Engineer: The target is the propanediol dehydratase reactivation factor small subunit, or possibly one domain of it: MSLTEMTRPAILLLADTAAKQSGWRQLLLGMEEEGIPFVINDMDQQAMPLADRAHLAASVSPLSVGIAVGTEDIAVHDPHLPAHQPLFVLTRYPSRPAEEIRRLGCNAARLVKGLPFK

The starting nanobody, numbered sequentially along its chain, is: DVQLVESGGGLVQPGGSLRLSCAYSGSWDENPRMDWYRQAPGKERELVAGIVYNKKTYADSTNYADSVKGRFTISRDSAKNTVYLQMNSLKPEDTAVYYCNAYVVREYQVNNYWGQGTQVTVSS

This is the structural model for those sequences.
């Protein structure tokens, strides 16, 4: 990633180090399809609830959209919402069709753009 | 580099109170969230309380583990770079090492840092 891309406003993803990217790669493709940049941080997220992680990511993101990727679930959040109440949750994503995971990424990007969700 | 130093732990009788402090220092662009975790012998480390600055609402918001709601209060004094955990109505099951955890942002990279911990023992 270039220095310019490192400083661009982006959706922030906090990814559990135990979550293999091959299982959630379609999420990234959805955001790329919609043309919204993202930054991934791999970090230890021990006991912090998934929704809280997504909320932290949203609070840090200049685009005010954050994503938390756990080993089983993905949450998408907005800093204006209560931390316990994420905007979207995709439960048990490793067992879901790739298109559901990709659509979640598209919708995170559409939240930034103010477009109707898919 | 970020350093966290907890203090205020000790031995206290059931029903008593303690106030933990976590002084933090270093450099960062933002410090949006501070947490207290605890770990009792033979158990996993668990989140006790968190405080996060929400840029959209311009206010801190707090959350607590169910086991401590109404008894513990987290607060932050940003001028002193210190986060506090006021622990009231202490019970033997609150016995644990308590850790401060800070989340800091530098160039859109989120990192967290841990203190060395402070022992709290609640014993009759």
């Amino acid at each position: 990633m270039s220095l310019t891309e490192m400083t661009r406003p982006a959706i922030l993803l906090l990814a559990d180090t135990a979550a293999k990217q091959s299982g959630w790669r379609q999420l990234l493709l959805g955001m790329e399809e919609e043309g919204i940049p993202f930054v991934i941080n791999d970090m230890d997220q021990q006991a912090m609830p998934l929704a809280d992680r997504a909320h932290l990511a949203a609070s840090v993101s200049p685009l005010s959209v954050g994503i938390a990727v756990g080993t089983e679930d993905i949450a998408v959040h907005d800093p204006h919402l209560p931390a316990h109440q994420p905007l979207f949750v995709l439960t048990r994503y490793p067992s879901r069709p790739a298109e559901e995971i990709r659509r979640l990424g598209c919708n995170a990007a559409r939240l930034v753009k103010g477009l109707p969700f898919k | 580099d970020v350093q966290l130093v907890e203090s205020g732990g000790g031995l206290v009788q059931p029903g008593g109170s303690l106030r933990l402090s976590c002084a933090y220092s270093g450099s960062w662009d933002e410090n949006p969230r501070m947490d207290w975790y605890r770990q009792a012998p033979g158990k996993e480390r668990e989140l006790v309380a968190g405080i996060v600055y929400n840029k959209k609402t311009y206010a801190d918001s707090t959350n607590y583990a169910d086991s401590v709601k109404g008894r513990f209060t987290i607060s932050r004094d940003s001028a002193k770079n210190t986060v506090y955990l006021q622990m009231n109505s202490l019970k033997p099951e609150d016995t644990a090492v308590y850790y401060c955890n800070a989340y800091v942002v530098r160039e859109y990279q989120v990192n967290n840092y841990w203190g060395q911990g402070t022992q709290v023992t609640v014993s009759s």

Analyst: Every structure and every effect of a sequence change here is a computed prediction, not a measurement.

Engineer: What does Y108D/N112Q do in CDR3?

Analyst: It is expected to help greatly and becomes the parent sequence. Tyr108 lies against the target's Thr7 and Pro62, whereas Asp108 contacts Met6 and hydrogen-bonds to the Thr7 backbone and, through its own backbone, to Asn41. Asn112 only grazes target Met43, but the longer Gln112 hydrogen-bonds to Gln45 and the Asp44 backbone. These polar anchors probably suit the target's loops, though this round cannot divide the credit.

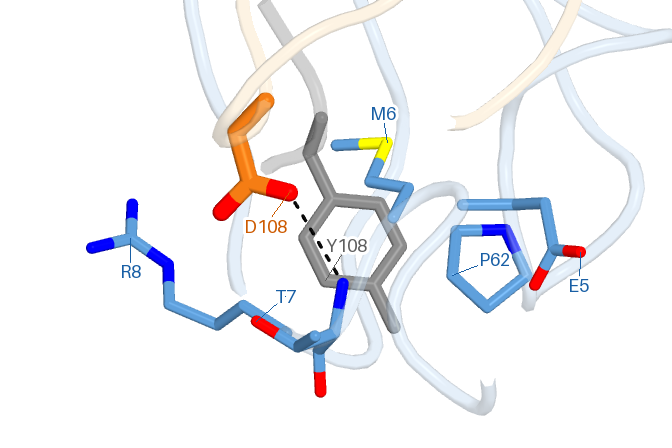
Y108D is shown near target Met6, Thr7, Arg8 and Pro62, with the old side chain gray, the new one orange and target residues blue. Dashes in these pictures mark polar contacts in a single prediction; the discussion ignores those that don't recur across predictions.

Engineer: And K56R, in CDR2?

Analyst: Little difference is expected, so Lys56 stays. Arginine keeps lysine's hydrogen bond to target Ser64, adds one to His80 and rests against both, yet the extra contact brings no predicted benefit.

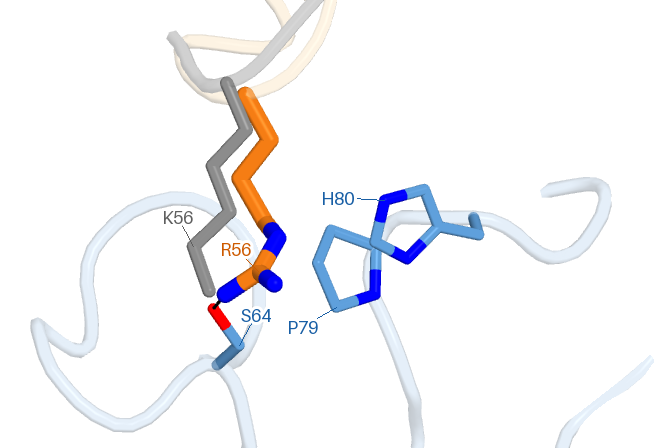
K56R is shown with target Ser64, Pro79 and His80.

Engineer: What about D108N?

Analyst: That is expected to hurt badly and is dropped. Asn108 still touches target Thr7 but loses the bonds to Thr7 and Asn41, and the binder's Gln112 loses its bonds too. The two side chains are similar in size, so aspartate's charge or hydrogen-bond accepting ability probably matters beside target Arg8.

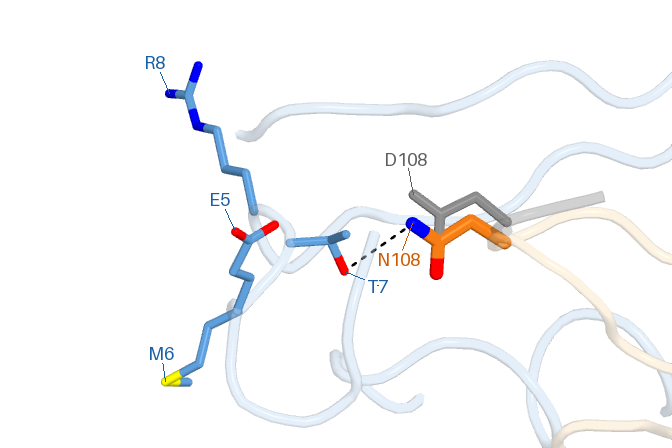
D108N is shown beside target Glu5, Met6, Thr7 and Arg8.

Engineer: How does P32D/R33K/Y103G fare, across CDR1 and CDR3?

Analyst: It is expected to hurt severely, leaving the parent sequence in place. No reliable binding arrangement emerges. In the parent sequence, Pro32, Arg33 and Tyr103 together cover the target's hydrophobic Met43, Met48, Leu56 and Val60, and Arg33 forms a salt bridge with target Asp52. Removing a ring and adding an acid plausibly spoils that cover, but no single change can be blamed.

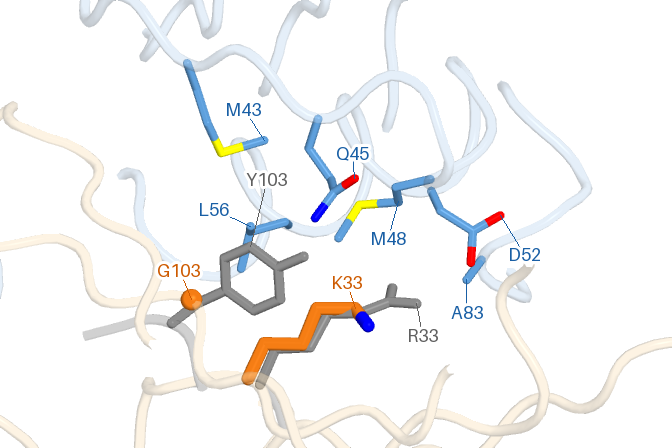
R33K and Y103G are shown near target Met43, Met48, Asp52 and Leu56, with the variant laid onto the earlier pose.

Engineer: What happens with P32A?

Analyst: This CDR1 change is expected to help and joins the parent sequence. Proline presses against target Leu56 and Val60, while alanine only brushes them, along with Leu3 and Thr4. The binder's Glu30 gains contact with Leu3. Removing proline's ring may let the loop settle against the target's N-terminal segment.

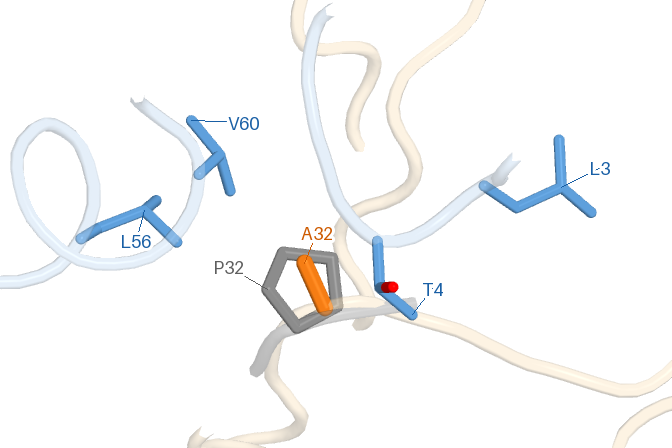
P32A is shown among target Leu3, Thr4, Leu56 and Val60.

Engineer: What about N54I/V105L, in CDR2 and CDR3?

Analyst: The pair is expected to hurt and is not kept. Ile54 sits more firmly than asparagine against target Pro79 and His80. Val105 nestles along target Leu3 through Met6 and against Val60, with a backbone bond to Leu3; Leu105 bonds to Glu5 instead and loses Val60. The binder repositions, and despite new backbone bonds from its Ser27, the Arg33 salt bridge breaks, which may be the larger cost.

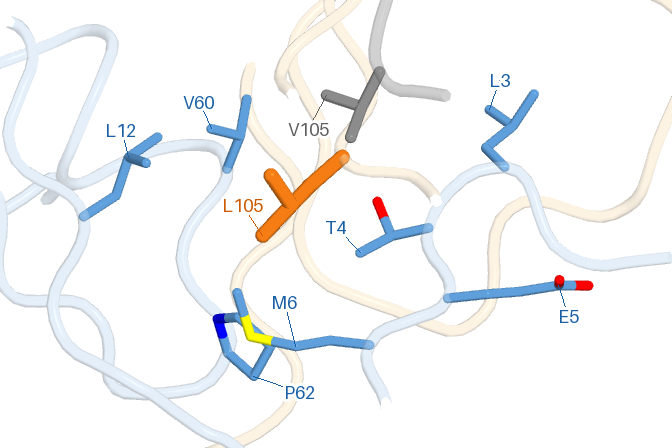
V105L is shown with target Leu3, Thr4, Glu5, Met6 and Val60.

Engineer: And E30T/V105L/D108N?

Analyst: These are also expected to hurt, so the parent sequence stands. In CDR1, Thr30 gives up glutamate's contacts with target Leu3 and Thr4. Leu105 retains only Val60, and Asn108 trades Met6 and Thr7 for Val39 while keeping the Asn41 bond. The binder sits differently, apparently having lost much of its hold on the N-terminal segment.

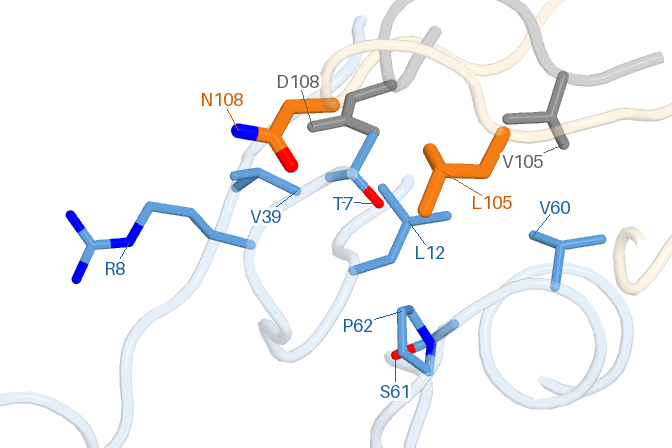
D108N and V105L are shown near target Thr7, Arg8, Val39 and Val60.

Engineer: What does N54I do alone?

Analyst: It is expected to hurt a great deal, so Asn54 remains. Isoleucine rests against target Pro79, where asparagine only skims Pro79 and His80, and the binder's Glu30 loses Leu3. Those differences hardly explain the size of the effect. The penalty is milder alongside V105L, so these effects do not simply add.

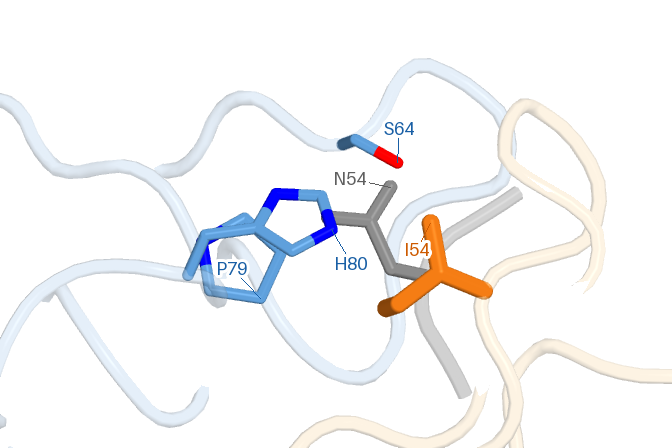
N54I is shown near target Ser64, Pro79 and His80, with the old binder laid onto the new pose.

Engineer: How about E30N?

Analyst: The expected effect is neutral, and the parent sequence is unchanged. Asparagine touches target Leu3 and Thr4 more lightly than glutamate does, and framework Leu47 loses target Pro49. The negative charge at position 30 seems dispensable.

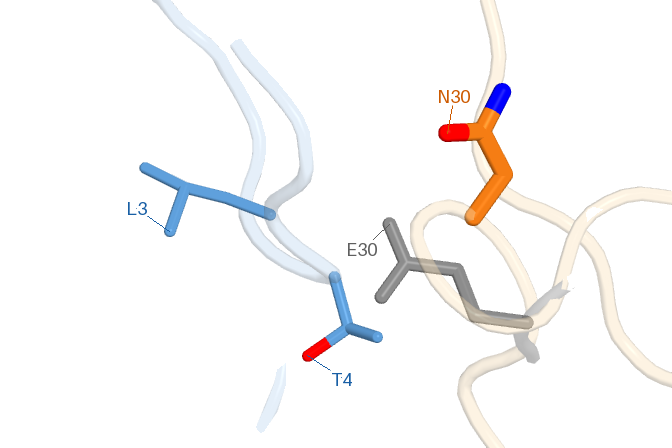
E30N is shown beside target Leu3 and Thr4, with the old binder laid onto the new pose.

Engineer: What comes of V110L in CDR3?

Analyst: Though conservative, it is expected to hurt sharply and is discarded. Both residues contact target Leu14 and bond to Asn41 through their backbone, so local contacts do not explain it. Elsewhere, the binder's Glu30 and Leu47 lose their partners, hinting that the larger side chain disturbs the overall fit.

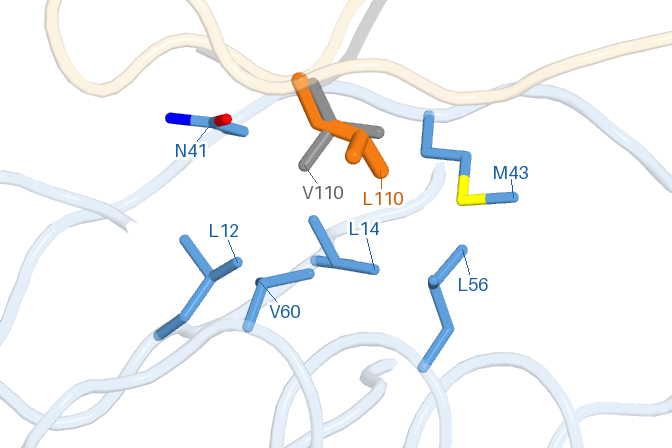
V110L is shown among target Leu12, Leu14, Asn41 and Met43.

Engineer: And D29S/E30N/N31F in CDR1?

Analyst: Together they are expected to help, and all enter the parent sequence. Ser29 grazes target Leu3, where aspartate has no lasting contact. Asn30 keeps Thr4 but not Leu3, and Phe31 touches both as lightly as asparagine does. Framework Asn63 loses its bond to target Asp52. The contacts offer little explanation, although shedding negative charge near target Glu5 might contribute.

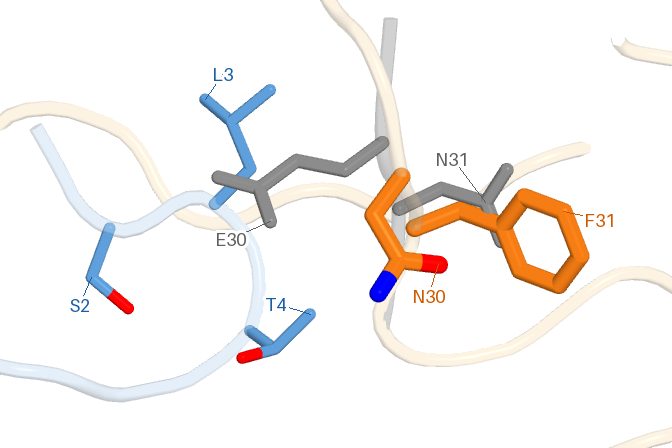
E30N and N31F are shown with target Ser2, Leu3 and Thr4.

Engineer: What about A32K/V52S/R106H, one in each CDR?

Analyst: This set is expected to hurt and is left out. Lys32 reaches further than alanine, forming a salt bridge with target Glu5 and bonding to the Thr4 backbone. However, Ser52 loosens valine's contact with target His55, and His106 loses arginine's faint touch on Leu3. The binder moves, and its Arg33 leaves target Leu56. The new salt bridge apparently cannot offset the lost packing.

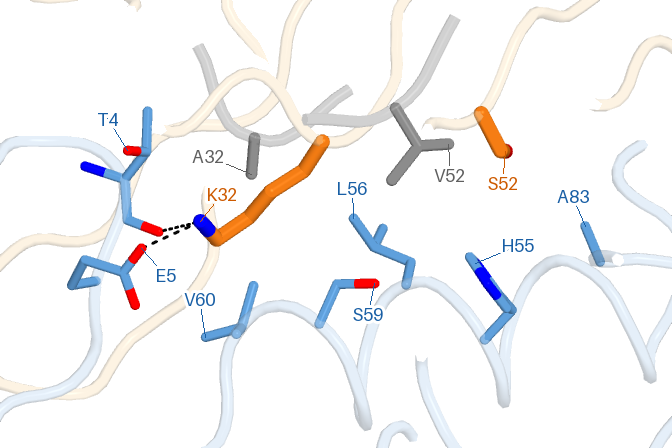
A32K and V52S are shown near target Thr4, Glu5, His55 and Val60.

Engineer: How does Y53F/N54G/D108R turn out?

Analyst: It is expected to hurt, so the parent sequence holds. In CDR2, Phe53 loses tyrosine's contact with target Thr4, and Gly54 no longer skims Pro79. Arg108 keeps bonds to Asn41 and the Arg8 backbone but gives up Met6 and Thr7. Positive charge beside target Arg8 may be unfavorable, though the other changes could share the blame.

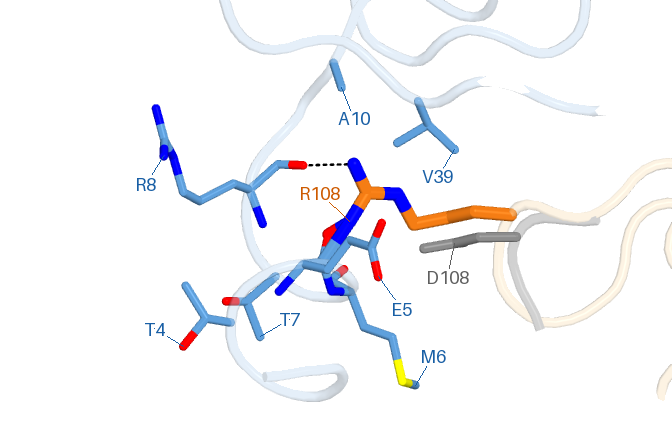
D108R is shown with target Met6, Thr7, Arg8 and Val39.

Engineer: And W28I/Y103V, in CDR1 and CDR3?

Analyst: They are expected to hurt considerably, and neither is kept. Ile28 loses tryptophan's contact with target Leu3. Val103 retains Leu56 but loses Met43, Met48 and tyrosine's hydrogen bond to Gln45. The binder reorients, and its Arg33 loses packing against target Met48 and Asp52. The smaller side chains probably cannot span what the rings cover.

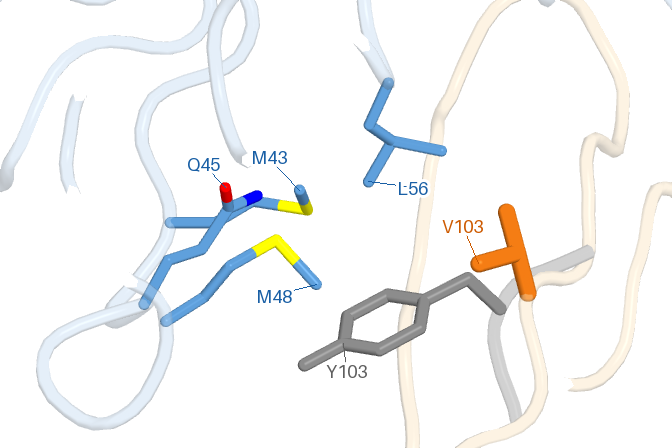
Y103V is shown among target Met43, Gln45, Met48 and Leu56.

Engineer: What does K55V/K56T/N101H do, in CDR2 and CDR3?

Analyst: It is expected to hurt heavily and is not adopted. The prediction settles on no dependable complex. In the parent sequence, Lys55 forms a salt bridge with target Glu5 and bonds to the Ser59 and Ser61 backbones, while Lys56 and Asn101 only brush Ser64 and Gln45, respectively. Losing Lys55 is the likeliest cause, but it is not isolated.

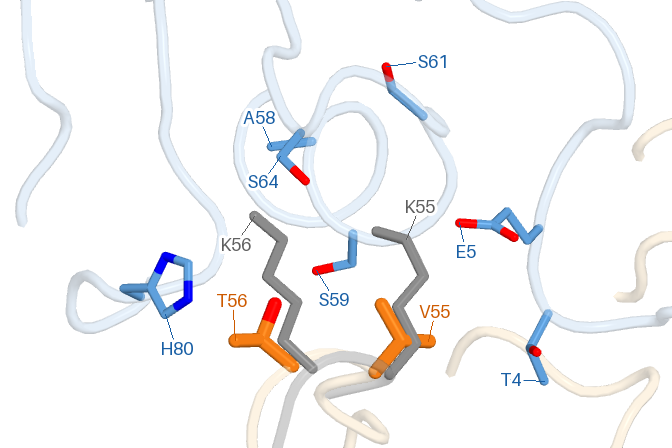
K55V and K56T are shown near target Glu5, Ser59, Ser61 and Ser64, with the variant laid onto the earlier pose.

Engineer: Which design is best overall?

Analyst: The one carrying D29S/E30N/N31F/P32A/Y108D/N112Q, which has a confidently modelled interface and is predicted to be far better than the start: DVQLVESGGGLVQPGGSLRLSCAYSGSWSNFARMDWYRQAPGKERELVAGIVYNKKTYADSTNYADSVKGRFTISRDSAKNTVYLQMNSLKPEDTAVYYCNAYVVREDQVNQYWGQGTQVTVSS

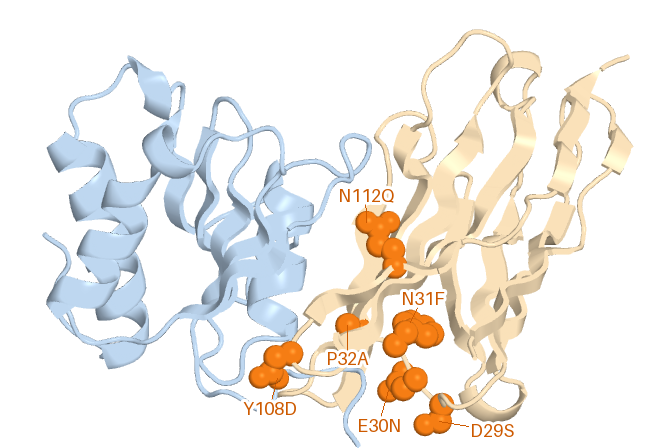
The final complex shows the target in pale blue, the binder in pale orange and side chains differing from the start as orange spheres.

Engineer: What does this target want from a binder?

Analyst: The predictions favor polar anchors around a hydrophobic center. Single changes support the binder's acidic Asp108 by target Met6 through Arg8, compact Val110 against Leu14, small Ala32 rather than proline, and polar Asn54 rather than isoleucine near Pro79.

Contacts and grouped changes also favor aromatic Tyr103 over target Met43, Met48 and Leu56, with Trp28 and compact Val105 along the N-terminal segment. Positively charged Arg33 and Lys55 suit target Asp52 and Glu5, and Gln112 supplies hydrogen bonds to Asp44 and Gln45.

The predictions argue against removing the charge at binder position 108, enlarging 105 or 110, or shrinking 103, and against assuming that an added contact makes a better design.